Interviewer: What is the target?

Designer: It is bL21, a protein of the large subunit of the bacterial ribosome, and the binder is a nanobody.

Interviewer: The target sequence, possibly just one domain, is: MYAIIEAGGKQHRVTEGERLRIDLRKDLKKGDKVDFDRVLMVGGDNFKVGAPLVEGAVVNAVVTDMGKDGEGVRGEKIRVYKKIRRHGYEKNRGHRQRYTEVRIEKISG

The starting nanobody is: QVQLVESGGGLVQPGRSLRLSCAASGYTVSDYLNAWYRQAPGKQRELVASIFDEETIKYADSVKGRFTISRDNGKNTVYLQMNSLKPEDTAVYYCNVPDMDYWGQGTQVTVSS

Modelled complex:
Amino acid sequence: MYAIIEAGGKQHRVTEGERLRIDLRKDLKKGDKVDFDRVLMVGGDNFKVGAPLVEGAVVNAVVTDMGKDGEGVRGEKIRVYKKIRRHGYEKNRGHRQRYTEVRIEKISG
Amino acid sequence: QVQLVESGGGLVQPGRSLRLSCAASGYTVSDYLNAWYRQAPGKQRELVASIFDEETIKYADSVKGRFTISRDNGKNTVYLQMNSLKPEDTAVYYCNVPDMDYWGQGTQVTVSS
């Protein structure tokens, strides 16, 4: 069973037991329960697609990692596509997006 | 701002094919769940197909094996290939982005002898 959810302005395909990284939510700490109630689709044997949301559907999760001092888990280096990559102007460091990591506990709906 | 423009509808004979296109702007189709719905006269709008990625595709039972949803991310366009068309496929077809509750104007498909 899987779901398509919207969280933090982004859509995610999730399954039970999966770890998911969403945009950093500084209001959370490790162990906090998080419910994703913007469920756009529930897939599997009895699929449903919302218009726009699947009524009664929720994805329950728990925060597993907030990074050092709650500042978020660092993601992959993001390459910046600008003219500043010309000879003599290369950046020394890339930007890293920060995340809240959760574990998907249950998909209801 | 989001815009969805459907095209490719028309009048065709049973057993023929049509390809519908949904040209999207204002968002990136590869980041969103996209869907095709249809509405026949006197009936409620029904889901035809949805796509989130190539591993996450669903079809209504009535069109399985005949219709194929796909996308071209380079053109920011979602397609519906409709093969083996039947008179009961006659409807206005809408593309839709469920998260945004946004609908195109629709394109008419008429399957008639």

Where is the site?

Designer: It spans strands and loops in the first half of the target chain. All structures and binding outcomes here are computed, and none is measured. Numbering is sequential along each chain, with no antibody scheme.

Interviewer: The first trial is Pro98Glu, in the binder's CDR3. What does the proline touch?

Designer: That is unknown, because the starting design has no reliable pose on the target. The change is expected to reduce affinity. Swapping a rigid ring for a flexible acid leaves the pose uncertain, so contacts offer no explanation.

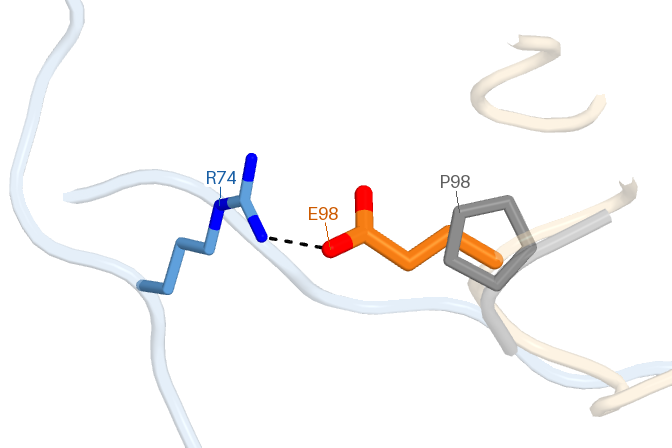
Pro98Glu near target Arg74, with the old binder laid onto the new pose; the old side chain is gray, the new one orange and target residues blue. Dashes in these pictures mark polar contacts in a single prediction; the text counts only contacts that most of the models share.

Interviewer: What about Phe52Trp, in CDR2?

Designer: Phe52 has no established partners at this stage. The larger aromatic is inferior by the score, and the binder still has no dependable placement.

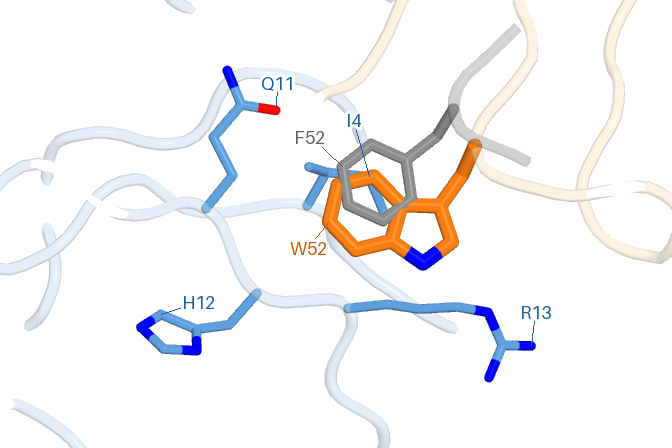
Phe52Trp with target Ile4, Gln11, His12 and Arg13.

Interviewer: And Tyr32Phe/Lys58Asp/Pro98Trp, one change in each CDR?

Designer: None of the old residues can be assigned contacts. Together the changes are computed to be unfavorable. The pose stays unresolved, and their effects cannot be separated.

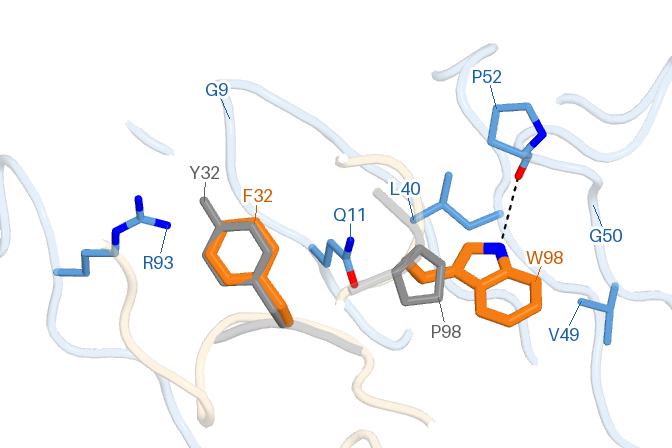
Pro98Trp and Tyr32Phe, with the old binder laid onto the new pose, among target residues including Gln11, Leu40, Val49 and Pro52.

Interviewer: How does Pro98Asp fare?

Designer: It replaces the same unplaced proline and is expected to reduce affinity, again without a trustworthy pose. Both acids fare poorly here, perhaps because the loop benefits from proline's stiffness.

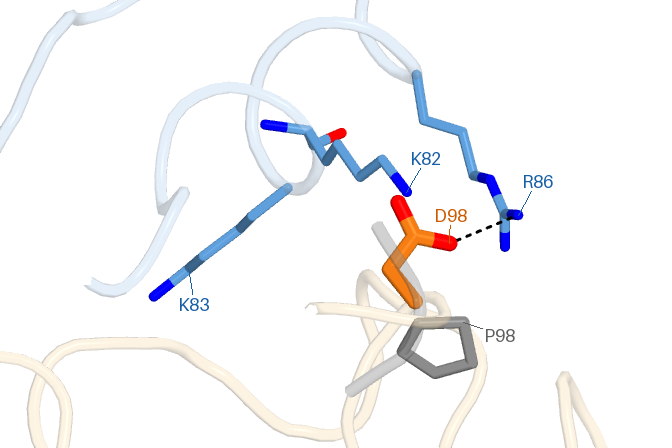
Pro98Asp near target Lys82, Lys83 and Arg86, with the old binder laid onto the new pose.

Interviewer: Asp31Glu lengthens an acid in CDR1. What happens?

Designer: Asp31 has no known contacts, and the score is about level. The charge is preserved, and the complex remains uncertain.

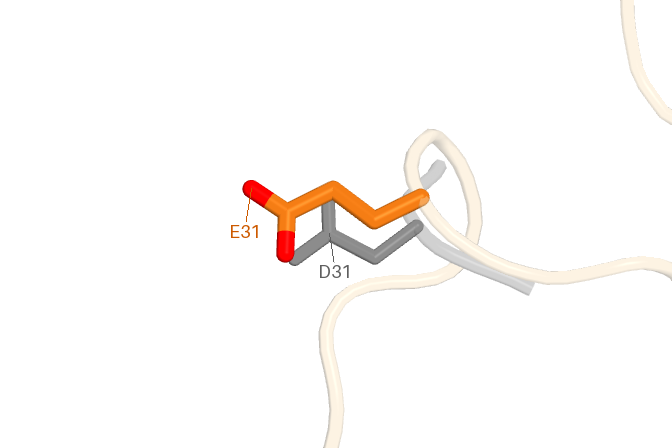
Asp31Glu, with no target residue close enough to draw.

Interviewer: What of Asp101Ile, in CDR3?

Designer: Here a branched hydrocarbon replaces an acid whose partners are unknown. The result is inferior by the score, with no firm pose to show why.

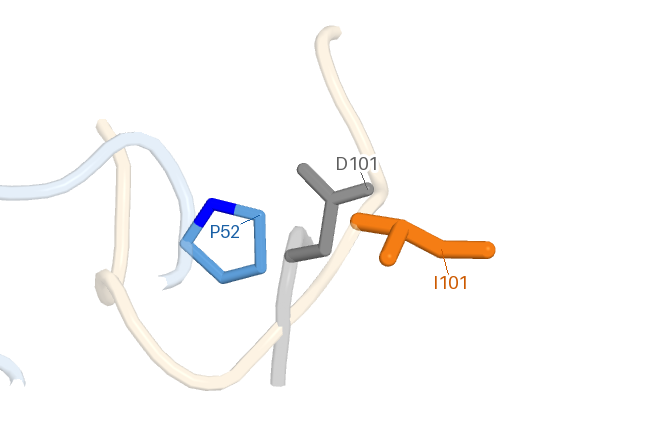
Asp101Ile with target Pro52.

Interviewer: And Leu33Ile, in CDR1?

Designer: Leu33 cannot yet be placed against the target. Moving its branch nearer the backbone is computed to be unfavorable. The pose is still unreliable, but since the two residues are isomers, shape may matter here.

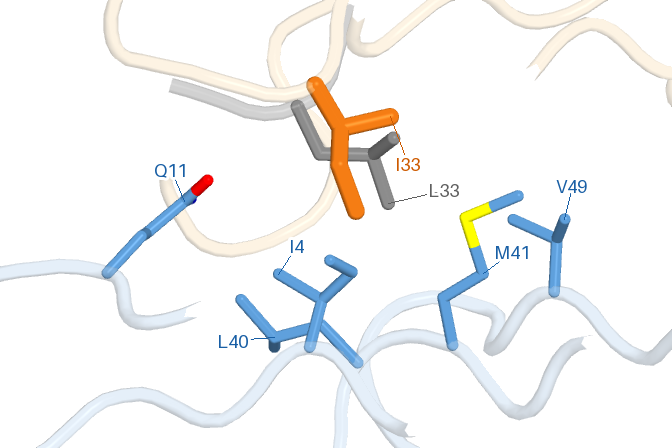
Leu33Ile with target Ile4, Gln11, Leu40, Met41 and Val49.

Interviewer: How does Asp101Leu compare?

Designer: It starts from the same unplaced aspartate and is expected to reduce affinity. No clear pose emerges. With isoleucine, it suggests that a hydrocarbon side chain is a poor substitute here, at least in the starting design.

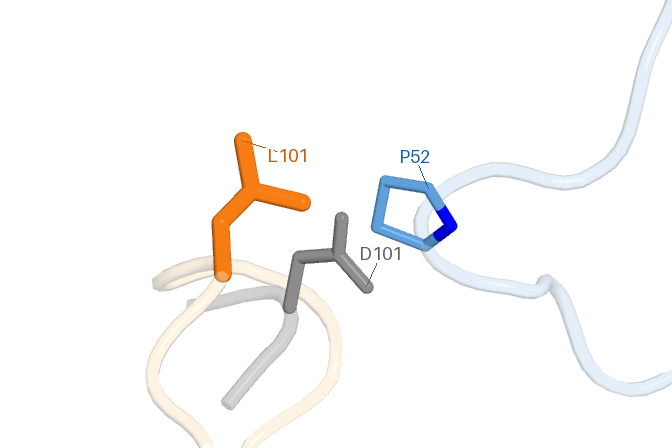
Asp101Leu with target Pro52.

Interviewer: What does Tyr32Asn do in CDR1?

Designer: The tyrosine's contacts are undefined, and predicted affinity is essentially unchanged. The small amide leaves the docking unsettled, so the starting design remains the best design so far.

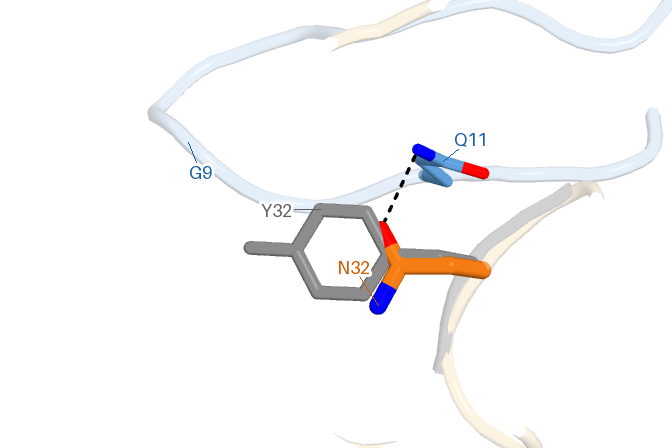
Tyr32Asn with target Gly9 and Gln11.

Interviewer: Lys58Glu reverses a charge in CDR2. What follows?

Designer: Lys58 has no assignable partners. The change is expected to enhance affinity greatly, and it is carried forward in the best design so far.

The binder now has a well-defined pose. Its Glu58 hydrogen bonds to target Tyr2 and to the backbone of target Gly44, while lying against Tyr2, Met41 and Phe47. A carboxylate can accept hydrogen bonds from a tyrosine hydroxyl and a backbone amide, whereas lysine's amino group only donates. That probably anchors the binder. The earlier Asp58 brought no such gain, but it is shorter and came with two other changes.

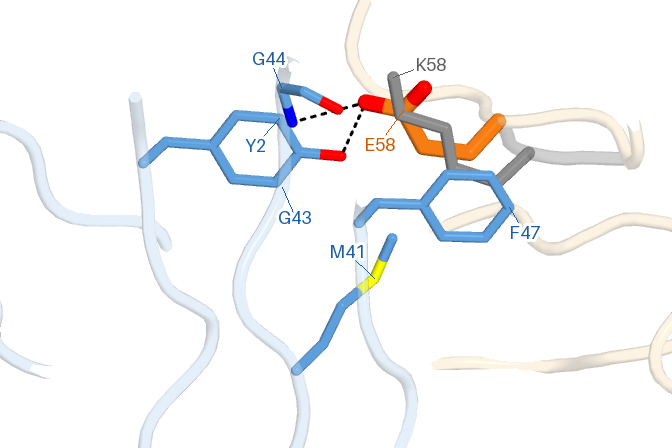
Lys58Glu with target Tyr2, Met41, Gly43, Gly44 and Phe47.

Interviewer: From there, what about Tyr32Leu/Leu33Val/Pro98Leu?

Designer: Binder Tyr32 rests on target Gln11. Leu33 makes a backbone hydrogen bond to that glutamine and packs against target Leu40 and Met41, while Pro98 meets target Val49. The combination is computed to be strongly unfavorable, and the defined pose disappears. A shorter valine may underfill the hydrophobic patch, or the loop may miss its proline, but no single change can be blamed.

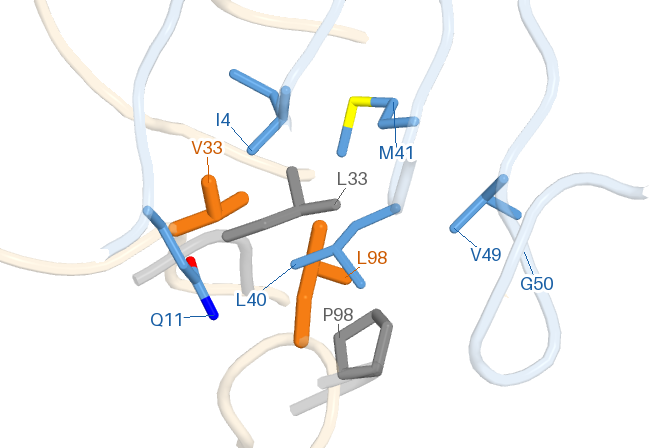
Leu33Val and Pro98Leu among target residues including Gln11, Leu40, Met41 and Val49.

Interviewer: And Leu33Val/Phe52Leu/Glu58Phe?

Designer: Binder Leu33 and Glu58 have the contacts just described, and Phe52 lies across target Ile4, Gln11 and Arg13. By the score, this variant is far inferior. It too has no reliable placement. Phenylalanine cannot make the hydrogen bonds of Glu58, and the other two side chains shrink, so any of the three could contribute.

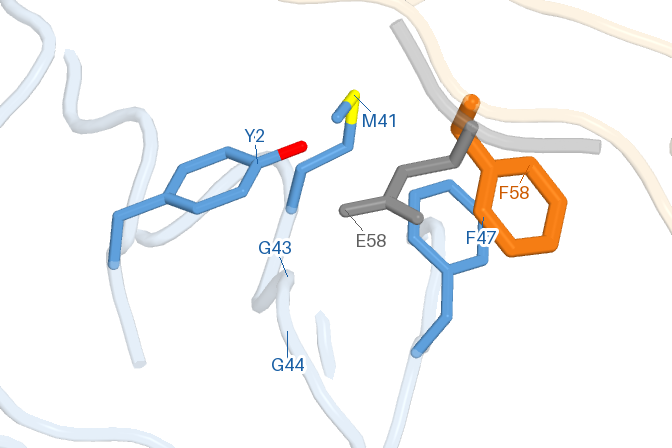
Glu58Phe with target Tyr2, Met41, Gly43, Gly44 and Phe47.

Interviewer: What happens with Asp99Ala, in CDR3?

Designer: Binder Asp99 has a salt bridge with target Arg38, a hydrogen bond to Gln11 and packing against Leu40. The change is computed to be roughly neutral and is not kept. Alanine retains only the Leu40 contact. The polar interactions apparently add little overall, perhaps because they just repay the cost of stripping water from the acid.

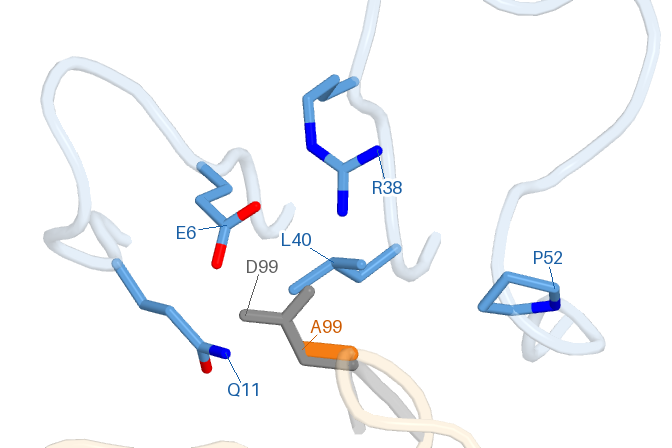
Asp99Ala with target Glu6, Gln11, Arg38, Leu40 and Pro52.

Interviewer: What about Tyr32His/Asp99Ala/Asp101Asn?

Designer: Binder Tyr32 touches target Gln11, Asp99 has the same three partners, and Asp101 makes no lasting contact. This set is superior by the score, so all three changes enter the best design so far.

His32 stays against Gln11, Ala99 stays against Leu40, and Asn101 now reaches target Pro52. A neutral amide may sit beside that nonpolar ring more easily than a charge does. Since Asp99Ala alone makes little difference, the gain probably involves one or both of the other changes, but neither is isolated.

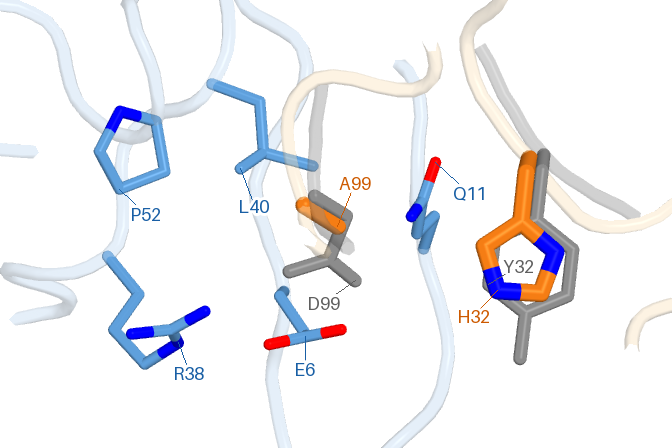
Asp99Ala and Tyr32His with target Glu6, Gln11, Arg38, Leu40 and Pro52.

Interviewer: How does Phe52Tyr/Glu58Gln/Ala99Asp turn out?

Designer: Binder Phe52 now covers target Ile4, Gln11, His12 and Arg13. Glu58 keeps its hydrogen bonds to Tyr2 and Gly44, and Ala99 touches Leu40. The changes are expected to reduce affinity sharply.

Tyr52 gains a hydrogen bond to the backbone of Gln11 but loses His12. Gln58 still bonds to Tyr2 and touches Met41 and Phe47, yet loses the Gly44 bond and the packing against Tyr2. Asp99 regains its Gln11 bond, but sits near the like charge of target Glu6 without the Arg38 salt bridge. A weakened anchor and charge repulsion are both plausible causes.

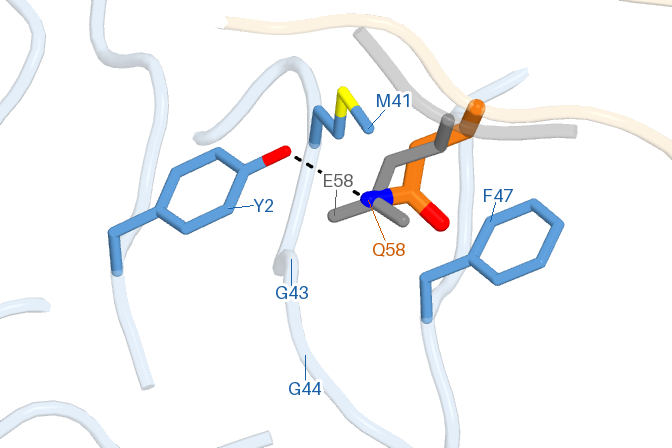
Glu58Gln with target Tyr2, Met41, Gly43, Gly44 and Phe47.

Interviewer: And His32Tyr/Ser50Gly/Asn101Phe?

Designer: Binder His32 meets target Gln11, Ser50 in CDR2 just grazes Met41 and Val49, and Asn101 rests on Pro52. The computed effect is highly unfavorable.

Tyr32 still meets Gln11, Gly50 only brushes target Phe47, and Phe101 spreads over Ala51 and Pro52. Elsewhere, binder Phe52 loses target His12. Glycine may loosen CDR2, or the bulky ring may shift the binder, but the contacts do not clearly account for so large a drop.

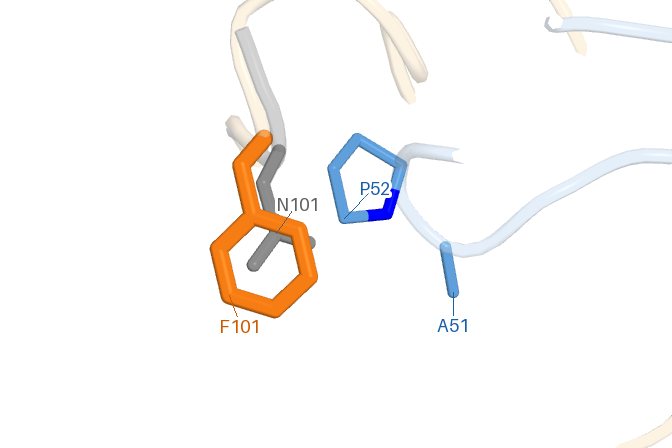
Asn101Phe with target Ala51 and Pro52.

Interviewer: What does Thr28Asp do in CDR1?

Designer: Binder Thr28 has no persistent contact with the target. The score hardly moves, and the change is not kept. Aspartate finds no steady partner either, which fits a position outside the interface.

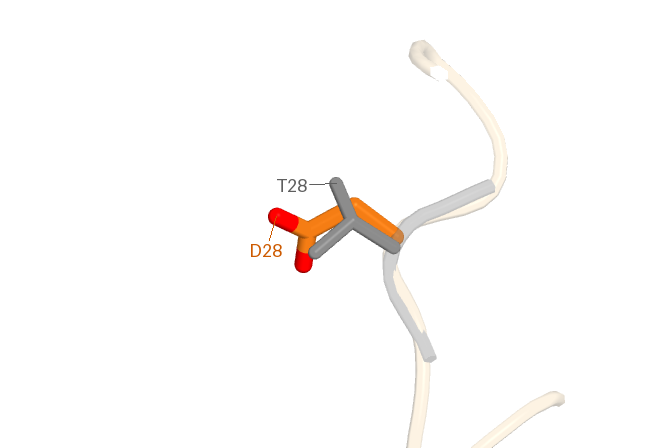
Thr28Asp, with no target residue near enough to draw.

Interviewer: Which design is best overall?

Designer: The one carrying Tyr32His/Lys58Glu/Asp99Ala/Asp101Asn. It is far superior to the start by the score, and its interface is predicted with confidence.

Its sequence is: QVQLVESGGGLVQPGRSLRLSCAASGYTVSDHLNAWYRQAPGKQRELVASIFDEETIEYADSVKGRFTISRDNGKNTVYLQMNSLKPEDTAVYYCNVPAMNYWGQGTQVTVSS

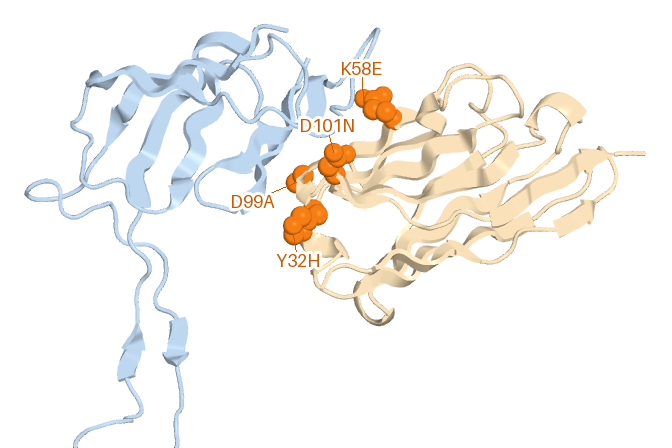
The whole final complex, with the target pale blue, the binder pale orange and side chains that differ from the start as orange spheres.

Interviewer: So what does this target want from a binder?

Designer: Most clearly, the predictions favor glutamate at binder position 58, with the reach to hydrogen bond to target Tyr2 and the Gly44 backbone while packing against Met41 and Phe47.

They also favor keeping the hydrophobic contacts. Binder Leu33 covers target Leu40 and Met41, with its backbone bonded to Gln11, and binder Phe52 spans target Ile4 and Gln11 through Arg13. Framework Leu47 meets target Phe47 and Val49, while binder Thr56 touches target Tyr2 and hydrogen bonds to Arg13, though no trial varies those two binder residues.

Around these, the favored combination is His32 against target Gln11, a small Ala99 against Leu40 and a neutral, polar Asn101 against Pro52. The salt bridge to target Arg38 appears dispensable.

The predictions argue against replacing binder Leu33, Phe52, Glu58 or Pro98, and against large hydrophobic residues at position 101. Those warnings are tentative, because each rests on combined changes or on designs without a reliable pose.